# An Antibody Fv Against Ribosomal Protein eS24

The target, small ribosomal subunit protein eS24 from Thermoproteota, had this sequence: MNIVLLEQKLGKVGYTSNIAEGVTATVVDEKLNKLLGRLEVIILIDHMTTGTPSRATIRDFVARLYDIDPQLVIVKEILSEFGRGRSKAHIHIYESFERLRLLEPKYILRRHGIQV

The starting antibody Fv had these heavy-chain and light-chain sequences: VH: DVQLQESGPSLVKPSQTLSLTCSVTGDSITNGLWSWIRKFPGNRLEYMGYVQFRRSAAYNPSLKSRISITRDTSKNQYYLDLNSVTTEDTATYYCANRQGSYWGQGTLVTVSA VL: DIVLTQSPATLSVTPGNSVSLSCRASQSVGYGLHWYQQKSHESPRLLIKAASTLASGIPSRFSGSGSGTDFTLSINSVETEDFGMYFCQQLYNSLSTFGGGTKLEIK

Predicted complex (target, then binder):
């Protein structure tokens, strides 16, 4: 399985796009963790007219934005701000699936449909 | 520490091509997105476009027929070519990463007969 | 094109006072808005990224707020080194535009 060169995927902070009807996502932070072989991304989601978007919707958006296999994208958590129609998503993008399986806890792997 | 430096002519005649180089040190231009921005007399900033490694460049529609942004990864440089310039292209030209965290010092290019 | 309208065009302030600068977008840009400072003969300096996140090395007297179409840059207790131009930039989708700027000058 090929290793993704995560350094080449950087530079998306500030990028904003509609990811579903009534839902806008903005990349607000990127942290490359070379030791762990992962890119840690924070996304701020505006969904004033709809509910919190699904993990799958966010995962697909991140995979398309970064041009990476969705299997390498983990939606670590989605924190909704009660009463504001705003959520913060914490994302991990791995250089390889092997690294992803090694570092993510079993409950996160199950949440993403990955056999433990 | 990332540093960007613009270089090229300070004077260009109308109808010629304006060509600038951005030299990048402290990071590889294969990492992230790299932009050209210009500032006109009167303090108006215009985003010209960007290039990403292994992707087509993206250009401001108002410049689309005249602009080319290219790169040379072996030299760690990227380039601006602006064709058919007029005096209205007189500006200070900056290179910067797309996130806006690193900027070159800027180079004034005057277009005059 | 997304037009960013900054107001006021010029803002005169006595050092020690606080100010707010406005940036309005012609359509929603979510949180995709940066703020820059540019002093005479210098390059732009990133102050606020993504509407409200303070950029590295920027003093805490700077703060940003807003989303969608209305954004504010606030400077608490303006210092003499804060005078200069301030620009907003939107990063919605693939291309970007800048506001016309606000000049912050000593009163």
């Amino acid at each position: 399985m090929n290793i993704v060169l995560l350094e080449q995927k950087l530079g998306k902070v500030g990028y904003t796009s509609n990811i579903a009807e009534g839902v806008t996502a903005t990349v607000v932070d990127e942290k490359l963790n070379k030791l762990l072989g992962r890119l840690e991304v924070i996304i701020l989601i505006d969904h004033m007219t709809t509910g919190t978007p699904s993990r799958a919707t966010i995962r697909d958006f991140v995979a398309r934005l970064y041009d990476i296999d969705p299997q390498l994208v983990i939606v670590k958590e989605i924190l909704s701000e009660f009463g504001r129609g705003r959520s913060k998503a914490h994302i991990h993008i791995y250089e390889s699936f092997e690294r992803l399986r090694l570092l993510e806890p079993k409950y996160i792997l199950r949440r993403h449909g990955i056999q433990v | 520490d990332v540093q960007l430096q613009e270089s090229g002519p300070s004077l260009v005649k109308p109808s010629q091509t304006l060509s600038l180089t951005c030299s990048v040190t402290g990071d590889s231009i294969t990492n992230g997105l790299w932009s050209w921005i210009r500032k006109f007399p009167g303090n108006r900033l215009e985003y010209m476009g960007y290039v990403q490694f292994r992707r087509s460049a993206a250009y401001n529609p108002s410049l689309k027929s005249r602009i080319s942004i290219t790169r040379d990864t072996s030299k760690n440089q990227y380039y601006l070519d602006l064709n058919s310039v007029t005096t209205e292209d007189t500006a200070t030209y900056y290179c910067a990463n797309r996130q806006g965290s690193y900027w070159g010092q800027g180079t004034l290019v005057t277009v005059s007969a | 094109d997304i037009v960013l309208t900054q107001s006021p065009a010029t803002l005169s302030v006595t050092p020690g006072n606080s100010v707010s600068l406005s940036c309005r977008a012609s359509q929603s840009v979510g949180y995709g808005l940066h703020w820059y400072q540019q002093k005479s003969h210098e390059s732009p300096r990133l102050l606020i990224k993504a509407a409200s996140t303070l950029a590295s090395g920027i003093p805490s007297r700077f703060s940003g707020s807003g989303s969608g179409t209305d954004f504010t840059l606030s400077i608490n207790s303006v210092e003499t080194e804060d005078f200069g131009m301030y620009f907003c930039q939107q990063l919605y989708n693939s291309l970007s535009t800048f506001g016309g700027g606000t000049k912050l000058e000593i009163k």

The site ran from a target helix bearing Glu7 to Lys9, through a loop from Leu10 to Val13, into a strand from Gly14 to Asn18. It extended over further strands carrying Thr24, Thr26, Val28, Leu44 to Asp46, Arg86 and Lys88, and included Asp67 in another loop. At the start, the heavy chain covered the helix and loops, while the light chain lay across the strands.

All structures and outcomes described here were computed, and remain unverified predictions. Residues are numbered sequentially along each chain, not by an antibody numbering scheme. Each variant was compared with the baseline, the best design up to that point.

## The first and second CDR loops

The first variant combined heavy-chain Phe53→Tyr in CDR-H2 with light-chain Gly30→Ser in CDR-L1, and was predicted to be beneficial. The tyrosine packed against target Gln8, as the phenylalanine had. The glycine had only grazed target Thr16, Thr24 and Thr26, whereas serine rested against Thr24. A small hydroxyl side chain plausibly suited this threonine-rich surface, although the variant could not separate the two replacements. Both entered the baseline.

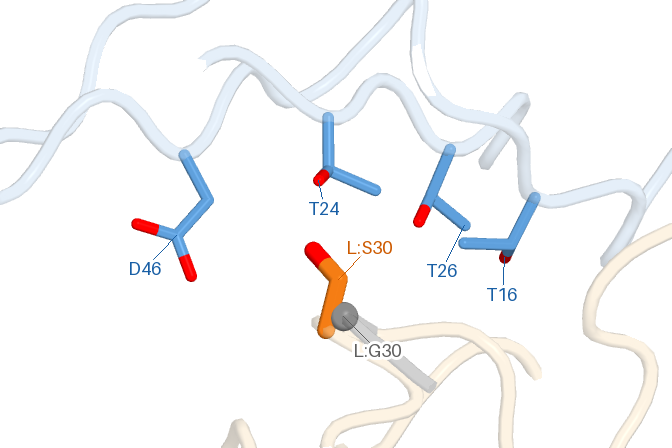
Light-chain Gly30→Ser beside target Thr16, Thr24, Thr26 and Asp46, with the old side chain in gray, the new one in orange and the target's residues in blue. Here and below, any dashes link polar atoms that lie close in one sampled model; only those that persist from model to model count as bonds in the text.

Heavy-chain Gly32→Asn, in CDR-H1, gave a large predicted loss. The glycine had lain lightly against target Glu7, Gln8 and Leu10, and with asparagine the complex could not be modelled with confidence. The loop may have needed glycine's small size or flexibility in this particular design, but no reliable structure was available to show it. The baseline was kept.

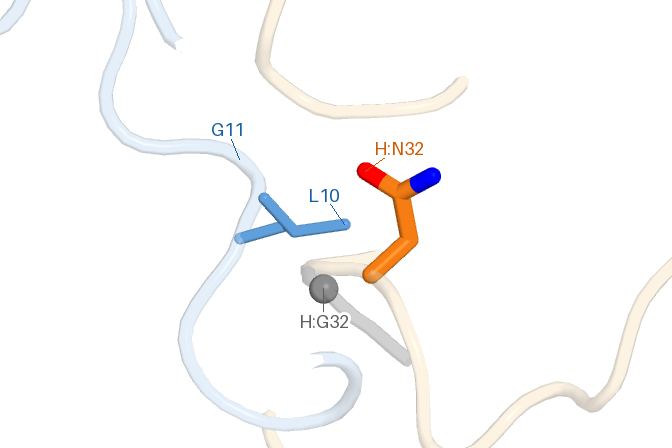
Heavy-chain Gly32→Asn near target Leu10 and Gly11, with the variant laid onto the earlier design's pose.

Light-chain Thr53→Tyr, in CDR-L2, was expected to help. Threonine had made no consistent contact with the target, but tyrosine reached Val28 and packed against it. The ring probably supplied the length and nonpolar surface needed to cover this valine. Light-chain Tyr53 was carried forward.

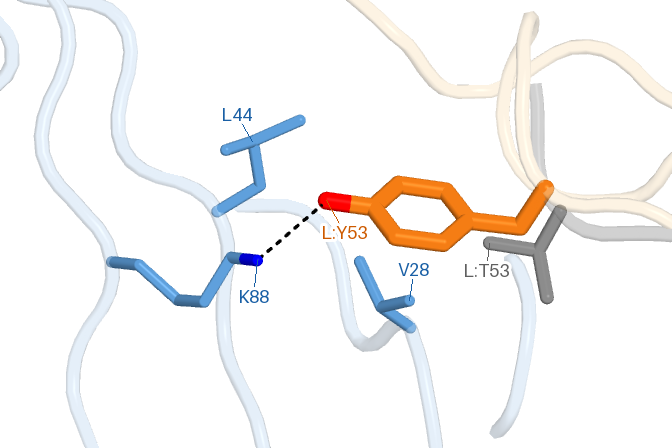
Light-chain Thr53→Tyr with target Val28, Leu44 and Lys88.

## Contacts along the target's helix, loop and strands

Heavy-chain Leu33→Tyr together with heavy-chain Tyr53→Asn was predicted to be deleterious. Leu33, in CDR-H1, had packed on target Gly11, and its replacement added packing and a hydrogen bond with Lys12. Asn53, however, scarcely reached target Gln8, on which the aromatic ring had rested. Losing that ring may have outweighed the new contacts, or the larger residue at position 33 may itself have been a poor fit. Neither replacement was retained.

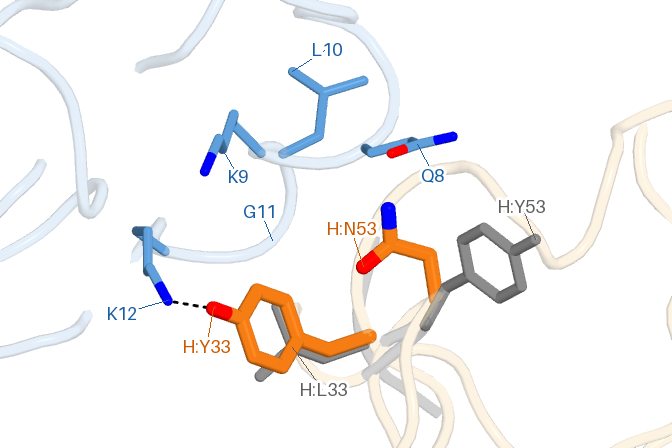
Heavy-chain Leu33→Tyr and Tyr53→Asn along the target stretch from Gln8 to Lys12.

A large predicted loss followed light-chain Ser94→Tyr in CDR-L3. Serine had brushed target Tyr15, and the new ring found no stable partner. Elsewhere, light-chain Lys49 came to pack on target Val13, and heavy-chain Gln52 lost its hydrogen bond to the backbone of target Gln8. These changes did not readily explain so large an effect. One possibility was that the ring disturbed its neighbors, light-chain Leu91 and Asn93, whose backbones paired with target Thr16. Serine stayed.

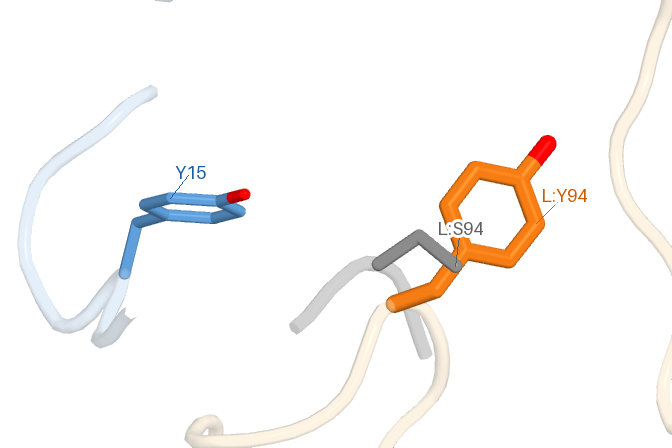
Light-chain Ser94→Tyr near target Tyr15.

The reversion light-chain Ser30→Gly was expected to hurt. In this baseline, serine both packed against target Thr24 and hydrogen-bonded to it, while glycine made only glancing contact with Thr16, Thr24 and Asp46. Light-chain Tyr92 gained packing on target Ser17, but the heavy-chain Gln52 bond was again lost. The comparison suggested that the serine was useful in this setting, and it remained in the baseline.

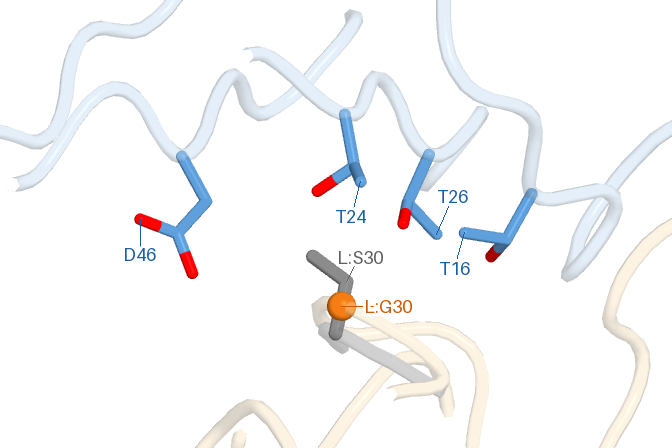
Light-chain Ser30→Gly beside target Thr16, Thr24, Thr26 and Asp46.

Heavy-chain Gln99→Arg, in CDR-H3, was also predicted to be deleterious. Glutamine had packed on target Gly11 and Val13, whereas arginine kept only Val13 and formed no salt bridge. Heavy-chain Arg55 no longer lay close to the like charge of target Lys9, but any relief was insufficient. A long, charged side chain probably suited this small, nonpolar part of the loop less well than a neutral amide. Glutamine was retained.

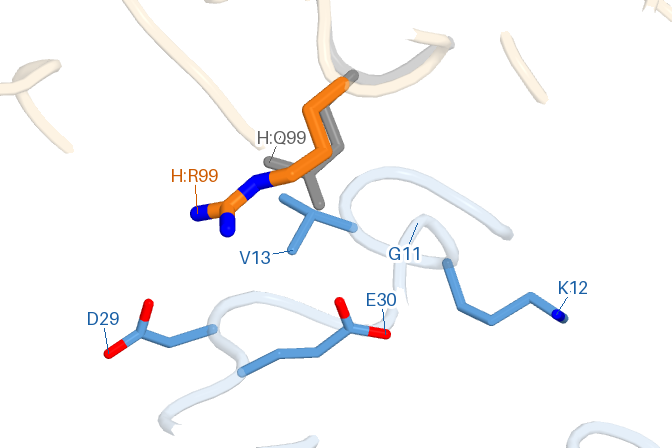
Heavy-chain Gln99→Arg with target Gly11, Lys12, Val13, Asp29 and Glu30.

## The light-chain framework and CDR-L1

Three replacements made together, heavy-chain Gly32→Asn, light-chain Ser30→Gly and light-chain Lys49→Tyr, produced a predicted gain. At framework position 49, a salt bridge with target Asp29 gave way to aromatic packing on Val13. Heavy-chain Asn32 lost the backbone hydrogen bond that glycine had made with target Glu7 and only skimmed Leu10 and Gly11. Light-chain Gly30 gave up the serine's hold on target Thr24.

Contacts shifted elsewhere too. Heavy-chain Thr30 settled on target Gln8 and light-chain Tyr92 on Ser17 and Asn18, while heavy-chain Gln52 lost its bond to Gln8 and Gln99 left Gly11. Since the first two replacements had each been unfavorable alone, Tyr49 was a plausible source of the gain. It was not tested by itself, however, and the replacements may have depended on one another. All three passed into the baseline.

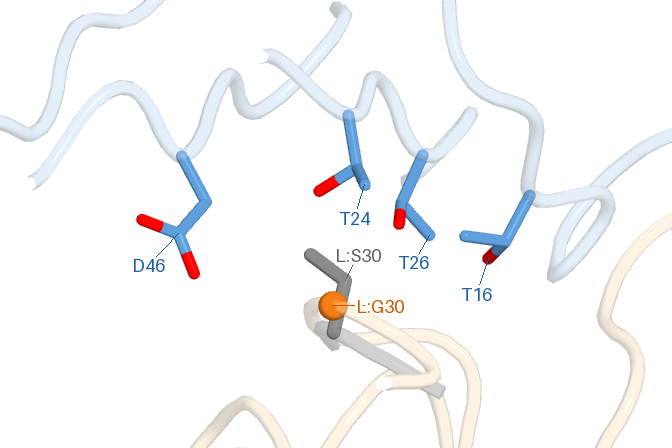
Light-chain Ser30→Gly, one of this variant's replacements, near target Thr16, Thr24, Thr26 and Asp46.

Heavy-chain Tyr53→Trp with light-chain Tyr49→Thr was expected to hurt severely. Tryptophan did not maintain the packing on target Gln8, and threonine only grazed Val13 and Gly14. Light-chain His34 gained contact with target Gly14, but light-chain Tyr31 and Tyr92 lost their packing on Thr26 and Asn18, respectively. The indole may have been too bulky and the threonine too short, although their effects could not be separated. Both tyrosines stayed.

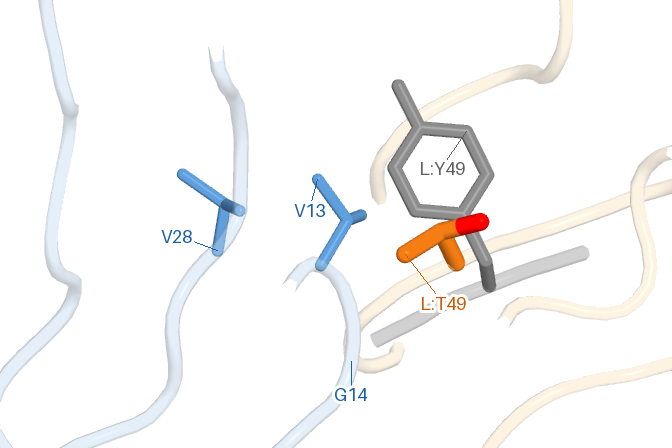
Light-chain Tyr49→Thr with target Val13, Gly14 and Val28.

Light-chain Gly32→Met, in CDR-L1, was predicted to be strongly deleterious. The glycine backbone had hydrogen-bonded to target Thr16, and the methionine variant yielded no trustworthy docking arrangement. Where a backbone approaches a strand this closely, there is probably little room for a long side chain. Glycine was kept.

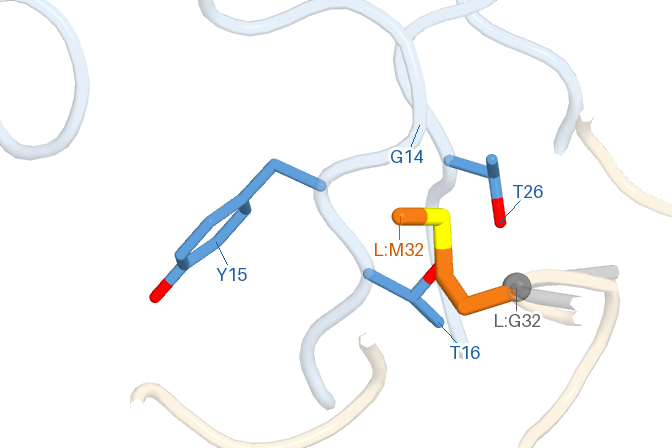
Light-chain Gly32→Met near target Gly14, Tyr15, Thr16 and Thr26, with the variant laid onto the earlier design's pose.

Pairing light-chain Gly30→Asn with light-chain Tyr49→Lys brought a large predicted loss. Gly30 had lightly touched target Thr24 and Asp46, and Tyr49 had packed on Val13. The variant's placement was too uncertain for new contacts to be assigned. Removal of the ring could have been responsible, as could crowding at position 30. Earlier baselines had tolerated Lys49, so the surrounding residues probably mattered. The baseline was unchanged.

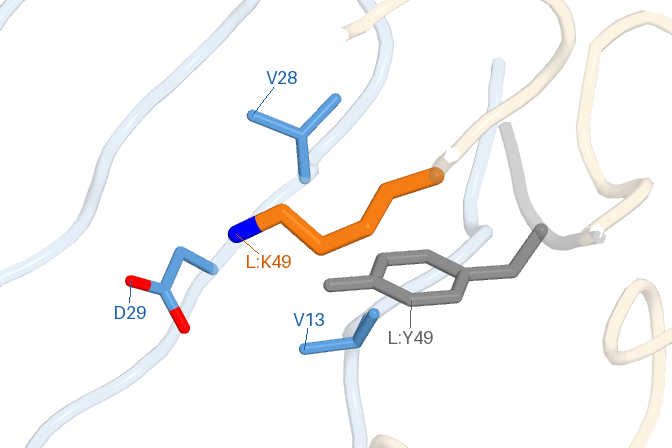
Light-chain Tyr49→Lys with target Val13, Val28 and Asp29.

## Around the target's charged residues

Heavy-chain Arg55→Tyr in CDR-H2, combined with light-chain Val29→Leu in CDR-L1, was predicted to be beneficial. Arginine had packed on target Asp67 and formed a salt bridge with it. Tyrosine kept the packing and hydrogen-bonded to both Asp67 and Lys9. Because a hydroxyl can donate and accept hydrogen bonds, it may have suited these oppositely charged residues better than arginine, which in earlier baselines had approached the like charge of Lys9.

Leu29 extended the valine's faint contact with target Thr16 to Thr24 and Thr26. Nearby, light-chain Gly32 switched its backbone hydrogen bond from target Thr16 to Thr26, and light-chain Tyr31 left Thr26. Light-chain His34 packed on target Gly14 and bonded to its backbone. Either replacement could have produced the gain, and both were adopted.

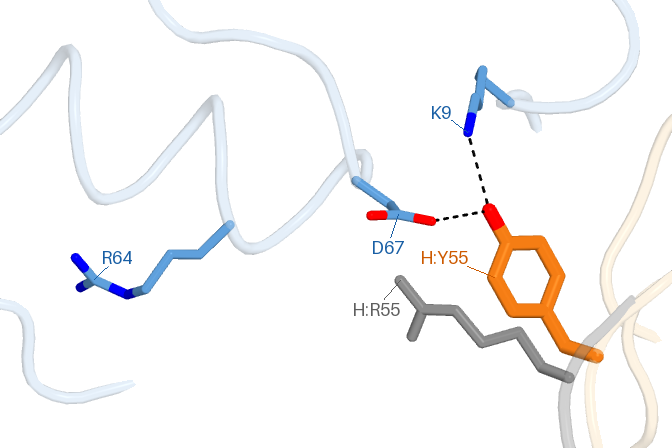
Heavy-chain Arg55→Tyr with target Lys9, Arg64 and Asp67.

The combination of heavy-chain Asn32→Gln, light-chain Tyr49→Lys and light-chain Tyr53→Glu was expected to hurt greatly. In the baseline, Tyr49 covered target Val13 and Val28, while light-chain Tyr53 packed on Val28 and hydrogen-bonded to Lys88. Glu53 formed a salt bridge with Lys88, but Lys49 made no lasting contact, and Gln32, like the asparagine, only grazed Leu10.

The whole Fv shifted. Heavy-chain Thr30, Asn31 and Leu33 left target Gln8, Glu7 and Gly11, and new contacts formed with Leu10 and Lys34. A salt bridge was probably poor compensation for uncovering the valines, although no single replacement could be blamed. None was kept.

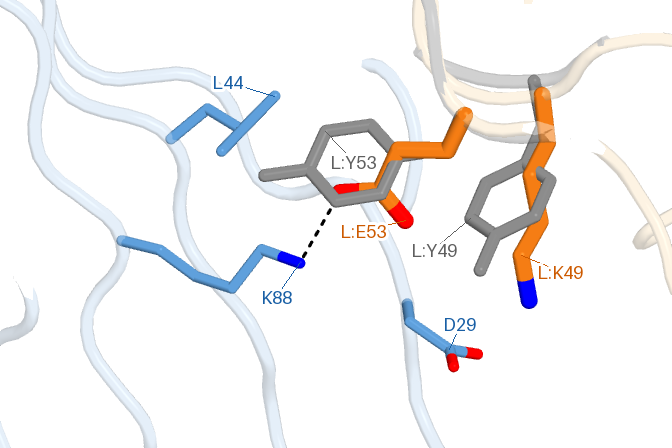
Light-chain Tyr53→Glu and Tyr49→Lys with target Asp29, Leu44 and Lys88, with the old binder laid onto the new pose.

## The CDR1 loops and the valine patch

Heavy-chain Asn31→Pro, in CDR-H1, gave a large predicted loss. Proline preserved the packing on target Glu7 and added Gln8, although heavy-chain Thr30 lost its own contact with Gln8. This exchange did not account for the size of the effect. Proline restricts the backbone and lacks an amide hydrogen, so it may have strained the loop. Asparagine remained.

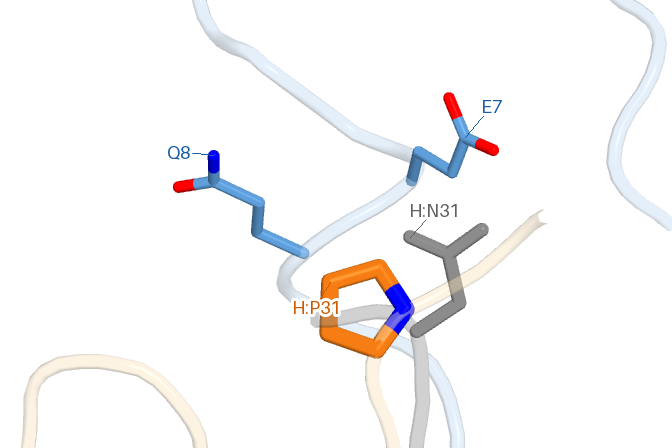
Heavy-chain Asn31→Pro beside target Glu7 and Gln8.

Light-chain Tyr49→Phe was predicted to be neutral. Phenylalanine packed on target Val13 and Val28 just as tyrosine had, and light-chain Tyr53 picked up contact with target Leu44. The result implied that the ring did the work at position 49 and the hydroxyl was dispensable. The baseline kept tyrosine.

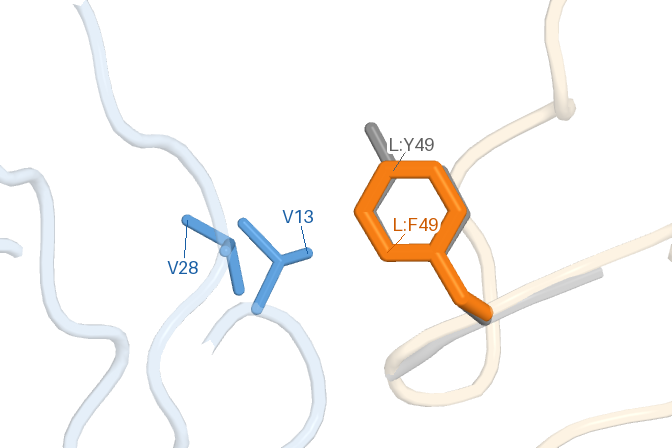
Light-chain Tyr49→Phe against target Val13 and Val28.

Heavy-chain Asn31→Arg was expected to make little difference. Arginine retained the packing on target Glu7, added a salt bridge to it and reached Leu10. It also came near the like charge of target Lys34, and heavy-chain Thr30 lost contact with Gln8. These advantages and costs may have cancelled, and the replacement was not adopted.

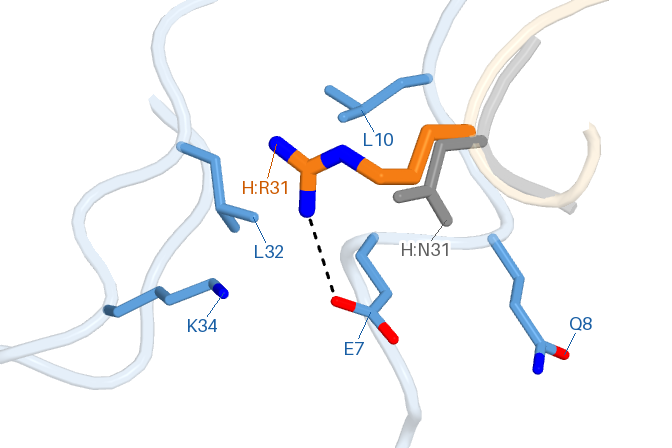
Heavy-chain Asn31→Arg among target Glu7, Gln8, Leu10, Leu32 and Lys34.

Light-chain Leu29→Pro was predicted to be highly deleterious. Leucine had only brushed target Thr16, Thr24 and Thr26, yet with proline no reliable complex emerged. Position 29 probably mattered through the shape of CDR-L1, which presented light-chain Tyr31 and Gly32 to the target. Leucine was retained.

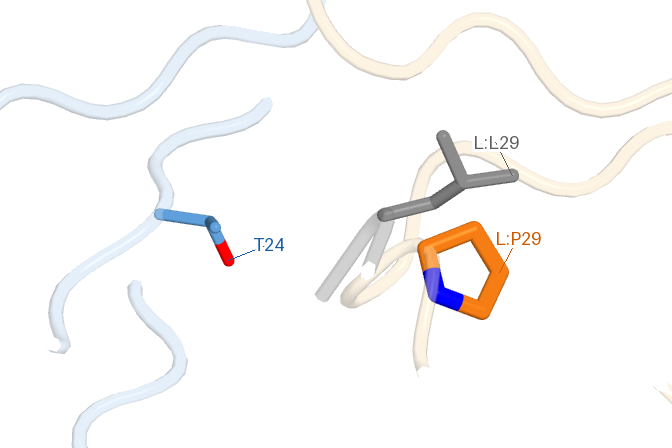
Light-chain Leu29→Pro near target Thr24.

## The interface as a whole

The best design overall was the baseline established by heavy-chain Arg55→Tyr and light-chain Val29→Leu: VH: DVQLQESGPSLVKPSQTLSLTCSVTGDSITNNLWSWIRKFPGNRLEYMGYVQYRYSAAYNPSLKSRISITRDTSKNQYYLDLNSVTTEDTATYYCANRQGSYWGQGTLVTVSA VL: DIVLTQSPATLSVTPGNSVSLSCRASQSLGYGLHWYQQKSHESPRLLIYAASYLASGIPSRFSGSGSGTDFTLSINSVETEDFGMYFCQQLYNSLSTFGGGTKLEIK

It also carried heavy-chain Gly32→Asn and Phe53→Tyr, and light-chain Lys49→Tyr and Thr53→Tyr. Light-chain position 30 had returned to glycine. The design represented a large predicted gain over the start, and its interface was modelled with confidence.

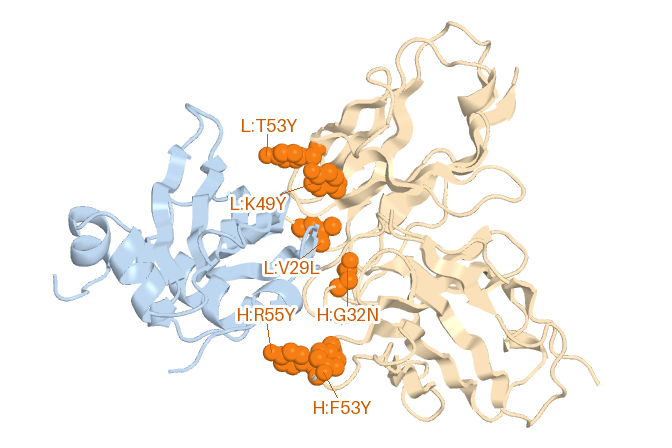
The whole final complex, with the target in pale blue, the binder in pale orange and the side chains that differ from the start as orange spheres.

On the light chain, the predictions favored aromatic cover for target Val13 and Val28: tyrosine or phenylalanine at position 49, and tyrosine at position 53, where it also reached Lys88. Light-chain Tyr31 lay across target Leu44, Ile45, Asp46 and Arg86. Close backbone contacts anchored the strands, with light-chain Gly32 bonded to target Thr26, His34 to Gly14, and Leu91 and Asn93 to Thr16. Light-chain Tyr92 and Asn93 added contacts along target Tyr15 to Ser17.

On the heavy chain, the favored design placed Tyr53, supported by Thr30 and Gln52, against target Gln8, and Tyr55 between Lys9 and Asp67. Leu33 and the neutral Gln99 covered target Gly11 and Val13. Position 31, against Glu7, accepted asparagine or arginine.

The predictions argued against proline at heavy-chain 31 or light-chain 29, bulky side chains at light-chain 32 or 94, and arginine at heavy-chain 99. They also disfavored combinations that removed the tyrosine-sized ring from heavy-chain 53 or exchanged the rings over the valines for short or charged residues. Heavy-chain 32 and light-chain 30 depended on their context. Overall, the modelled target favored well-fitted aromatic packing and undisturbed backbone pairing over added salt bridges.